The target is the putative Se/S carrier protein-like domain-containing protein from Eubacteriales.

Target sequence: MEYYYAGVEIRSHAFILERRLKDEGIKCEITYMPRELMTDLCNLGVRFQHENLRKAIDIIRHLGLPGCKLYKEVVTPDRLYYYDIHV

Starting binder sequence: SFRDFARAALERMHSPRLREFLRDLIEIREDLREMLEYIRREGSDGEPPRELIRLLEEMIEELDKLIRELEREMRN

In silico complex, binder last:
Amino acid sequence: MEYYYAGVEIRSHAFILERRLKDEGIKCEITYMPRELMTDLCNLGVRFQHENLRKAIDIIRHLGLPGCKLYKEVVTPDRLYYYDIHV
Amino acid sequence: SFRDFARAALERMHSPRLREFLRDLIEIREDLREMLEYIRREGSDGEPPRELIRLLEEMIEELDKLIRELEREMRN
Repeated sequence: MEYYYAGVEIRSHAFILERRLKDEGIKCEITYMPRELMTDLCNLGVRFQHENLRKAIDIIRHLGLPGCKLYKEVVTPDRLYYYDIHV
Repeated sequence: SFRDFARAALERMHSPRLREFLRDLIEIREDLREMLEYIRREGSDGEPPRELIRLLEEMIEELDKLIRELEREMRN
């Protein structure tokens, strides 16, 4: 199953995002971000599945959390890749 | 949730790092309080974001309860 990570600049914003997603019925969890995504982001973010992607994008856009970034996790036999999703 | 996050984190850590984790939670609570204060103050000409305010209040209460529980466990 495909997973997505939403990263934030401030840890408290991850909990705000998680709460809003759950209020809209999106299954998600607070998670530690993959190391390679932490350059300008804090170490906490929100992980959720592909089936909720469109709804999650809408929520993220409406929230307007500063510096929020969304990534798709792609699993290959060799390694994990993370691709930016424009929001 | 804060409680789910704390449970998962505590399962992975050894006892000596509990003070650092508690310090992190306190910092998150302060961030939320600052955000709430800012939003309340800026509710001048526009409609205040009542749902966001309520959400922040609930989150702060949940986190405060968790912090007090962990502080109590550290004493014992």

All structures and binding effects described here were computed rather than measured.

## Variant 1: E27L/E58A

Binder E27, on helix 2, and E58, on helix 3, formed salt bridges with target R11 and R19, respectively. When their replacement was evaluated for predicted binding, the call was unfavorable, so the starting design remained the running best.

L27 made no steady contact, A58 only grazed R19, and binder D24 stopped packing against R11. Losing two charge pairs probably accounted for the cost, though their shares could not be separated.

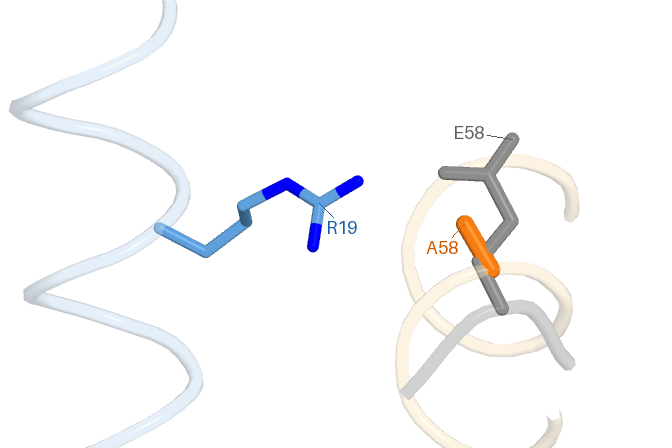
E58A beside target R19, with the old side chain gray, the new one orange and target residues blue. Throughout, dashed lines are the polar contacts of just the one model drawn; the discussion ignores those that don't recur across predictions.

## Variant 2: P16S

Binder P16, in helix 2, had no steady contact with the target. For predicted binding, serine here was highly beneficial, and this variant became the running best.

S16 made no steady contact either, so the contacts did not explain the gain. Serine restores the backbone NH that proline lacks and may have let the helix settle more favorably.

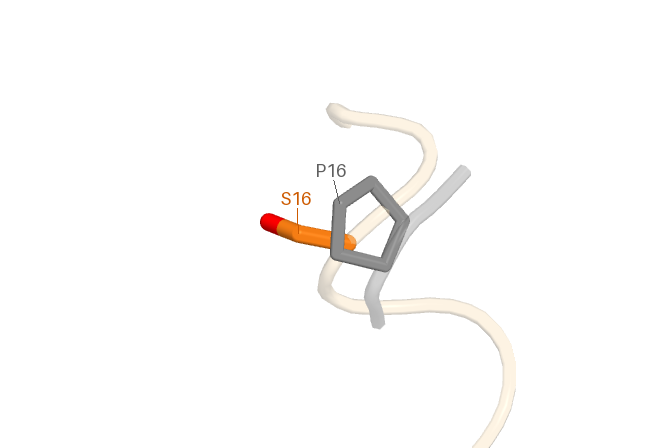
P16S, with no target residue close enough to be drawn.

## Variant 3: F2Y/D24Y/D31W/E62A

Binder F2 packed against target F15, D24 and E62 paired with target R11 and R19, and D31 brushed target I10 and S12. The substitutions sharply reduced predicted affinity and were dropped.

No reliable binding mode emerged. Removing two salt bridges while adding bulky rings could have disrupted the fit, but no single mutation could be blamed.

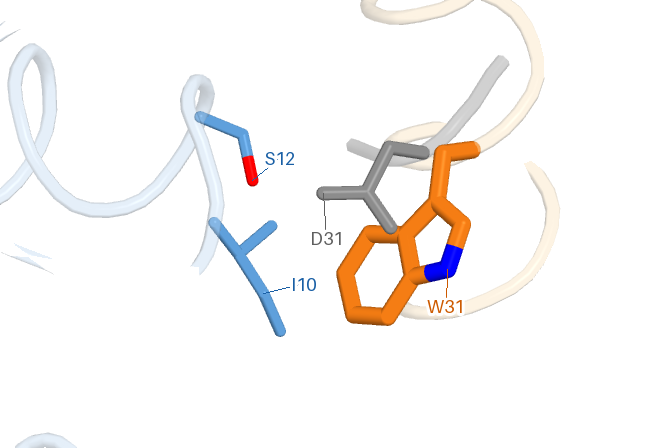
D31W near target I10 and S12, laid onto the earlier design's pose.

## Variant 4: A9E/I28T

Binder A9, on helix 1, grazed target Y32, while I28, on helix 2, packed against target R11, S12 and F15. The computed verdict on this pair was strongly unfavorable, and the running best stood.

The binder's placement became uncertain. Threonine is smaller and more polar than isoleucine and may have covered F15 poorly, although it was not tested alone.

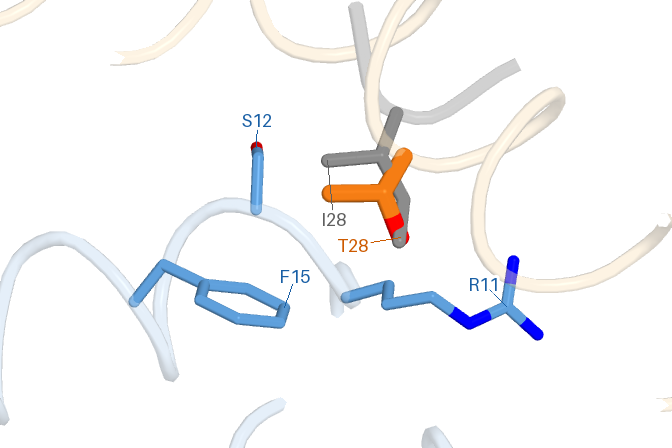
I28T with target R11, S12 and F15.

## Variant 5: F2I/D4H

Near the binder's N-terminus, F2 lay against target F15 and D4 lightly touched target K22. For modelled binding, F2I/D4H was very harmful and was discarded.

The complex could not be modelled with confidence. Branched isoleucine may have fitted poorly against F15, or losing the negative charge near K22 may have mattered.

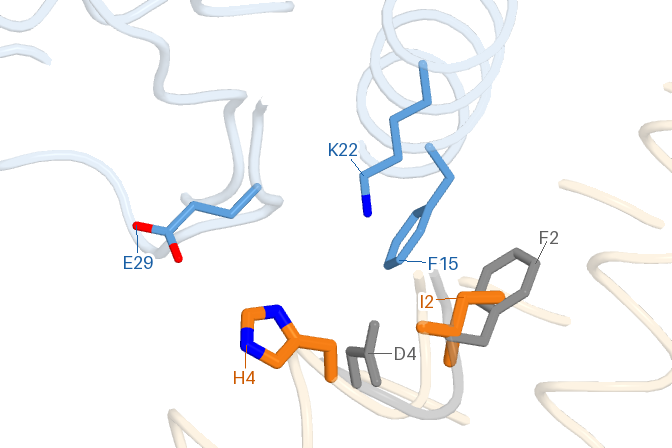
F2I and D4H with target F15, K22 and E29.

## Variant 6: E27D/I28Y/D31L/E58D

Binder E27 and E58 paired with target R11 and R19, I28 packed on target R11, S12 and F15, and D31 skimmed target I10 and S12. These substitutions greatly lowered predicted affinity and were not kept.

No dependable complex resulted. Aspartate keeps glutamate's charge with less reach, and tyrosine may have crowded the site that held I28; either could have contributed.

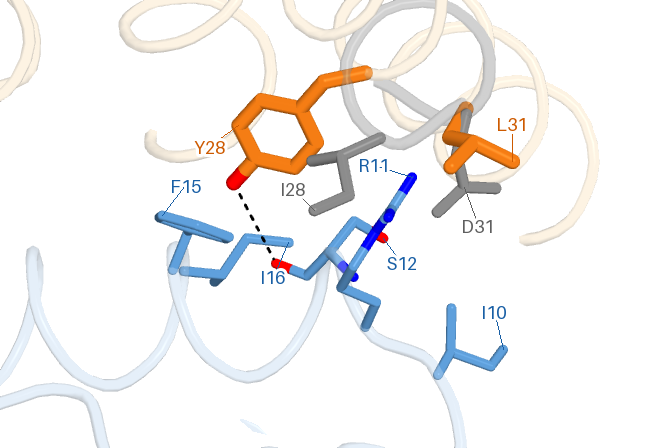
I28Y and D31L with target I10, R11, S12, F15 and I16.

## Variant 7: A9V

Binder A9 had only a glancing contact with target Y32. Evaluated for predicted binding, A9V was unfavorable, leaving the running best unchanged.

V9 still only grazed Y32. Valine's β-branched side chain suits helices less well than alanine's, so it may have carried a cost without gaining any packing.

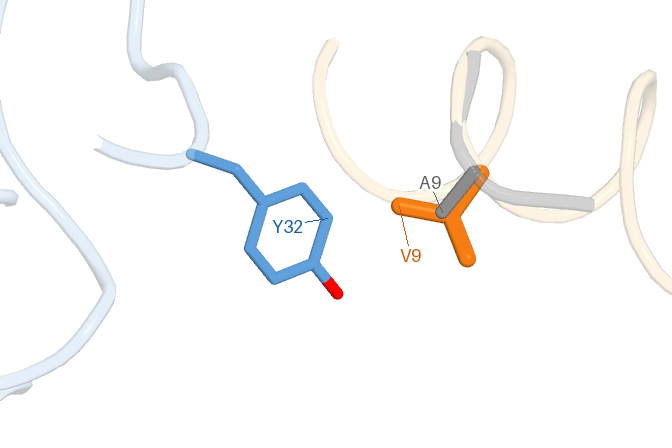
A9V beside target Y32.

## Variant 8: F2M/E30D/M59L/D64E

Binder F2 packed on target F15, and M59, on helix 3, on target F15 and I16; E30 and D64 had no steady target contact. For predicted binding, the combination was very detrimental and was set aside.

There was no trustworthy pose to inspect. Each exchange was chemically mild, but two reshaped the packing around F15 at once, a possible source of the loss.

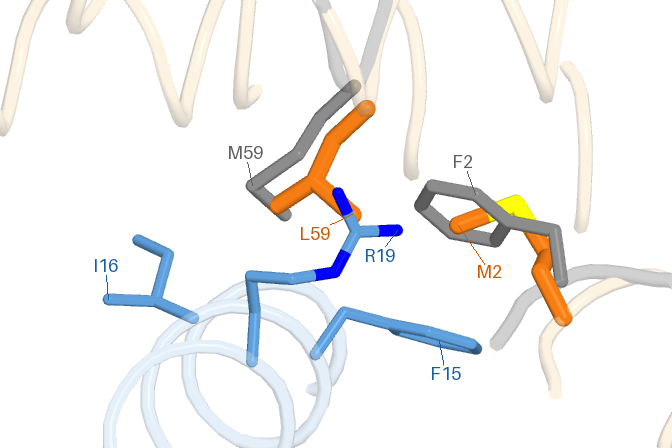
M59L and F2M with target F15, I16 and R19.

## Variant 9: F2M/D31N/E42S/N76Q

Binder F2 rested on target F15 and D31 brushed target I10 and S12, while E42 and the terminal N76 made no steady contact. The substitutions markedly reduced expected affinity, so the running best stayed.

The binder found no convincing position. F2M was the only change to a substantial contact, but with three accompanying mutations the cause remained open.

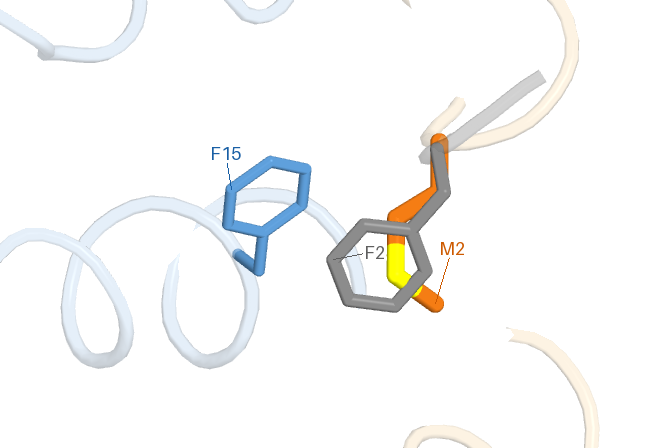
F2M beside target F15.

## Variant 10: E27A/L32F/L55N/E62Q

Binder E27 and E62 paired with target R11 and R19; L32 packed on target S12 and I16, and L55 on target R19 and R20. The predicted effect on binding was strongly unfavorable, and nothing was carried forward.

The docking was unreliable. Two neutralized acids, a larger residue against I16 and a polar amide replacing leucine were all plausible liabilities.

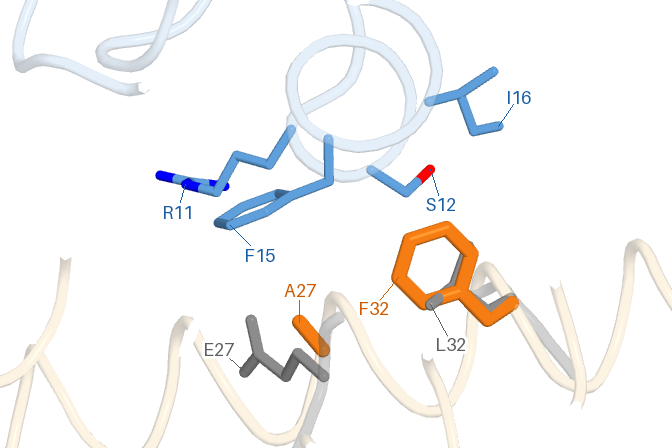
L32F and E27A with target R11, S12, F15 and I16.

## Variant 11: M59L

Binder M59 packed against target F15 and I16. For predicted binding, M59L on its own was very harmful and was not adopted.

This single change left the binding mode undefined. Leucine is hydrophobic too, but shorter and branched, so it may not have matched methionine's fit among these particular neighbors. It could also have accounted for the loss in variant 8.

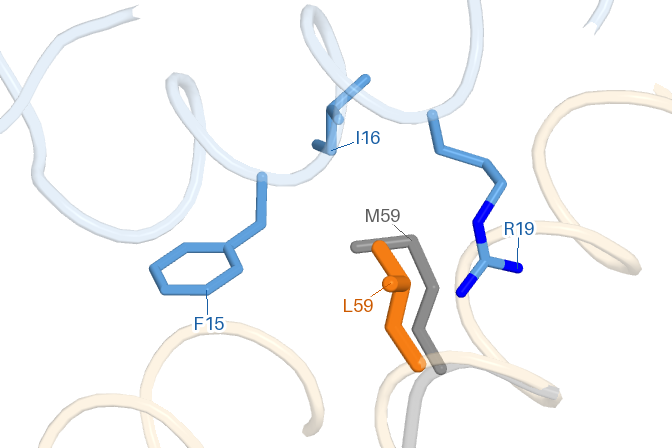
M59L with target F15, I16 and R19.

## Variant 12: F2M/A9E/L55I/M59L

Binder F2 packed on target F15, A9 grazed target Y32, L55 lay along target R19 and R20, and M59 met target F15 and I16. Together the substitutions enhanced predicted affinity, giving a new running best.

E9 hydrogen-bonded to Y32 and packed against it, I55 added I16 to the old contacts, and binder R54 gained a salt bridge with target D23. M2 and L59 kept their predecessors' partners.

Three of these mutations had appeared in much poorer variants, so context evidently mattered. I55, one helical turn from L59, may have completed the packing around I16 that leucine needed, though no variant isolated this.

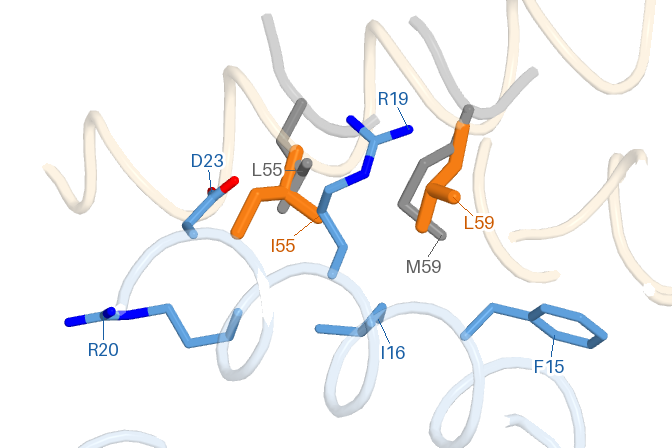
L55I and M59L with target F15, I16, R19, R20 and D23.

## Variant 13: A6L/D31N

Binder A6, on helix 1, made no steady target contact, and D31 lightly touched target I10 and S12. The call on predicted binding was favorable, and both mutations entered the running best.

L6 reached target F15, N31 kept the same faint contacts, and binder E51 began packing on target R20. Extra hydrophobic cover for F15 was the most apparent explanation, but the two mutations were not separated.

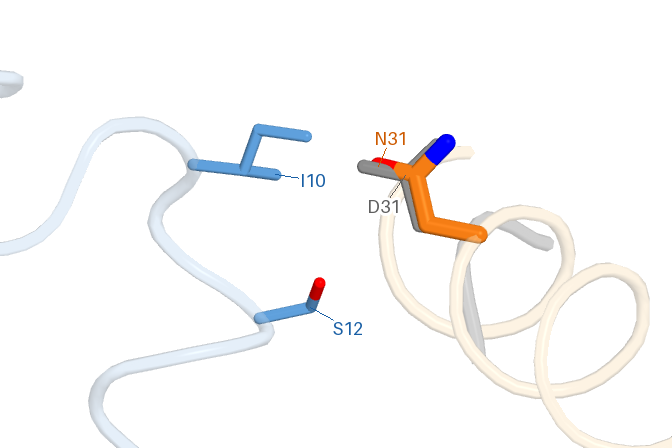
D31N near target I10 and S12.

## Variant 14: E51R/L52E/I55L/E62Y

On binder helix 3, E51 paired with target R20 while lying near the acidic target D23 and E24. L52 grazed target I16 and L63, I55 packed on target I16, R19 and R20, and E62 paired with R19. For modelled binding, these changes were severely harmful and were rejected.

No credible pose remained. The variant placed arginine beside R20, put a charge near hydrophobic residues, removed an acid from R19 and restored the L55/L59 pairing of variant 11. Any of these might have hurt.

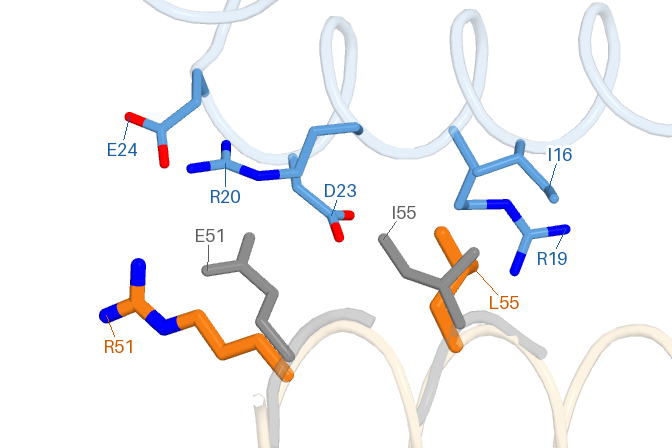
I55L and E51R with target I16, R19, R20, D23 and E24, laid onto the earlier design's pose.

## Variant 15: F5W/L6H/L32Q/E51L

Binder F5 packed against target F15, I30, Y32 and L44, L6 against F15, and L32 against target S12 and I16; E51 paired with target R20. The substitutions cut predicted affinity steeply and were not retained.

The model gave no reliable interface. Tryptophan may have overfilled the F5 site, while histidine and glutamine brought polar groups to largely hydrophobic contacts.

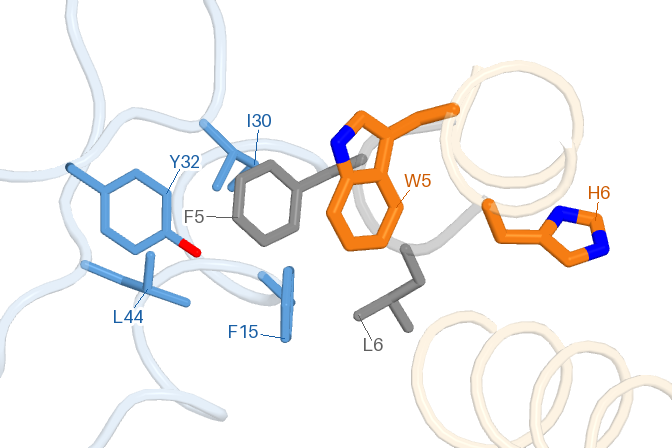
F5W and L6H with target F15, I30, Y32 and L44, laid onto the earlier design's pose.

## Variant 16: E51L

Binder E51 packed and formed a salt bridge with target R20, close to the like charges of target D23 and E24. Evaluated alone for predicted binding, E51L was about neutral, and the running best stood.

L51 made no steady contact, and binder R54 lost its salt bridge with D23. Relief of repulsion may have offset the lost attractions. The result also suggested that other mutations drove the loss in variant 15.

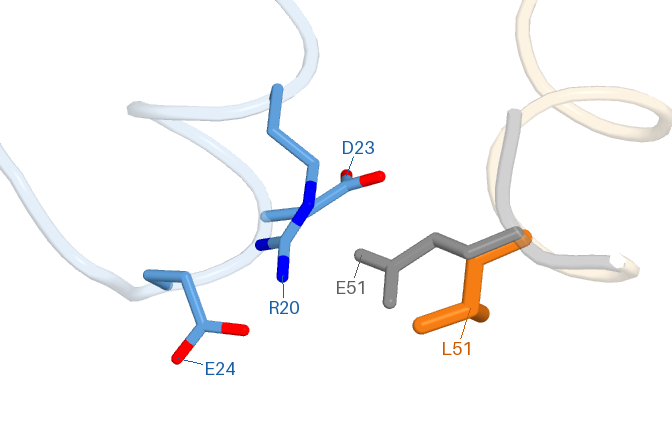
E51L with target R20, D23 and E24.

## Variant 17: M35L

Binder M35, on helix 2, packed against target H13 and I16. For predicted binding, M35L was largely inconsequential, so methionine stayed.

L35 only skimmed I16, and binder E51 no longer packed on target R20. That these losses cost so little suggested that they were peripheral contacts.

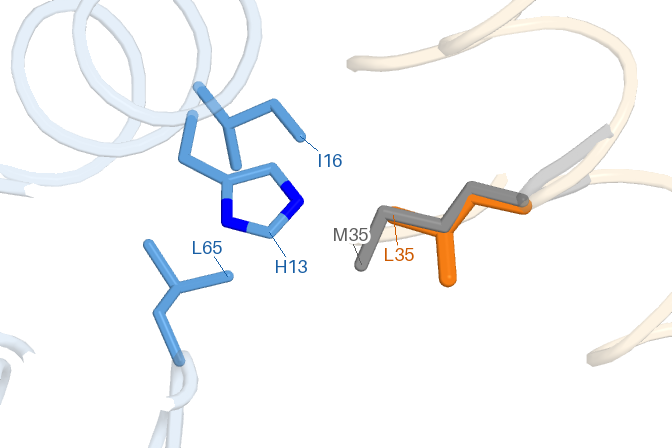
M35L with target H13, I16 and L65.

## Variant 18: L6Q/L52K/R54Y/L56I

Binder L6 packed on target F15 and L56 on target I16, L52 brushed I16 and target L63, and R54 paired with target D23. The substitutions greatly reduced computed affinity and were discarded.

The binder could not be placed confidently. Polar or reshaped side chains around F15 and I16 seemed likelier causes than losing the D23 bridge, which had disappeared at little net cost in variant 16.

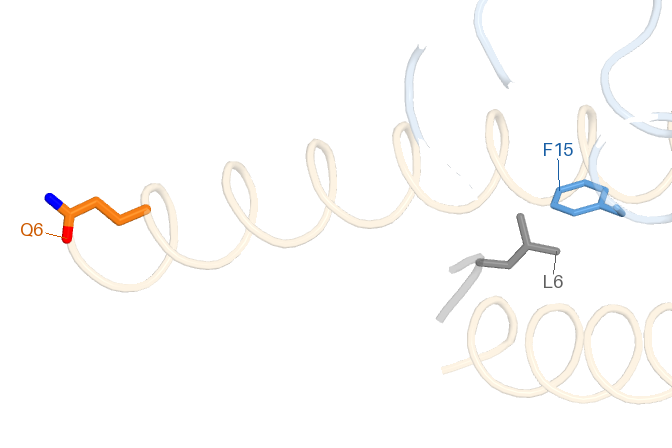
L6Q beside target F15, laid onto the earlier design's pose.

## Variant 19: F5V/E62W

Binder F5 contacted target F15, I30, Y32 and L44, and E62 formed a salt bridge with target R19. The predicted effect on binding was strongly unfavorable, so the running best was unchanged.

No well-defined complex was obtained. Valine probably left much of the aromatic site unfilled, while tryptophan could not supply the charge that paired with R19; their effects were not separated.

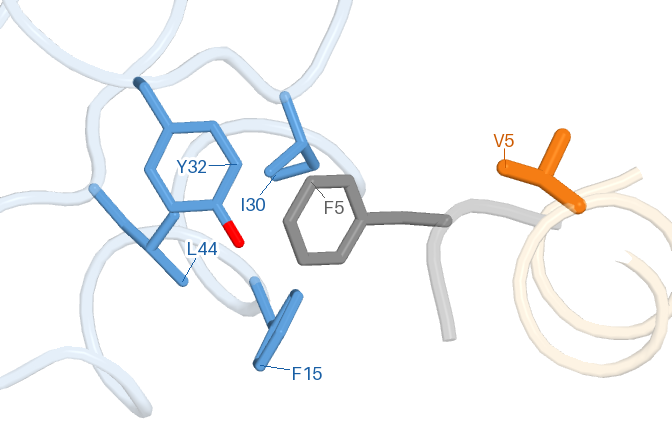
F5V with target F15, I30, Y32 and L44, laid onto the earlier design's pose.

## The final design and what the target favors

The overall best was variant 13, carrying F2M/A6L/A9E/P16S/D31N/L55I/M59L. It had a confidently modelled interface and was predicted to bind far better than the starting design.

Final binder sequence: SMRDFLRAELERMHSSRLREFLRDLIEIRENLREMLEYIRREGSDGEPPRELIRILEELIEELDKLIRELEREMRN

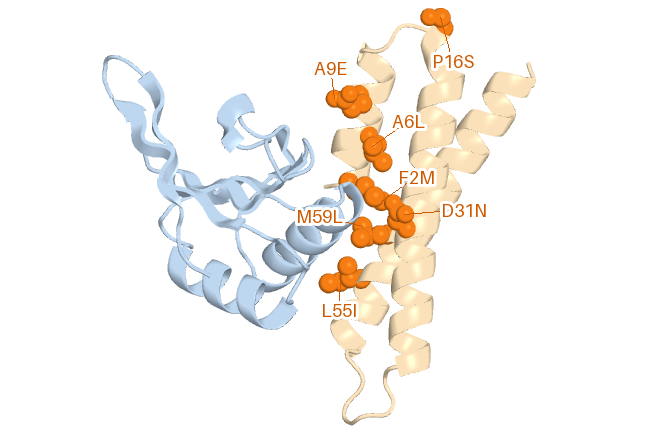
The final complex, with the target pale blue, the binder pale orange and side chains changed from the start as orange spheres.

The predictions favored close hydrophobic packing around target F15 and I16, supplied by binder M2, F5, L6, I28, L32, I55, L56 and L59. F5 also reached target I30, Y32 and L44, and variants with a larger or smaller residue there fared badly, though always alongside other mutations. Leucine at binder position 59 was favored only in combination with other changes, including I55.

Around that core, the predictions favored acids facing the target's arginines: binder D24 and E27 for R11, and E58 and E62 for R19. Glutamate at binder position 9 could hydrogen-bond to target Y32, whereas valine added no contact. Binder positions 35 and 51 each tolerated leucine, and serine was strongly preferred to proline at binder position 16, despite making no steady contact.

The predictions argued against stripping those acids, putting polar groups into the hydrophobic core, or assuming that similar hydrophobic residues are interchangeable without regard to their neighbors.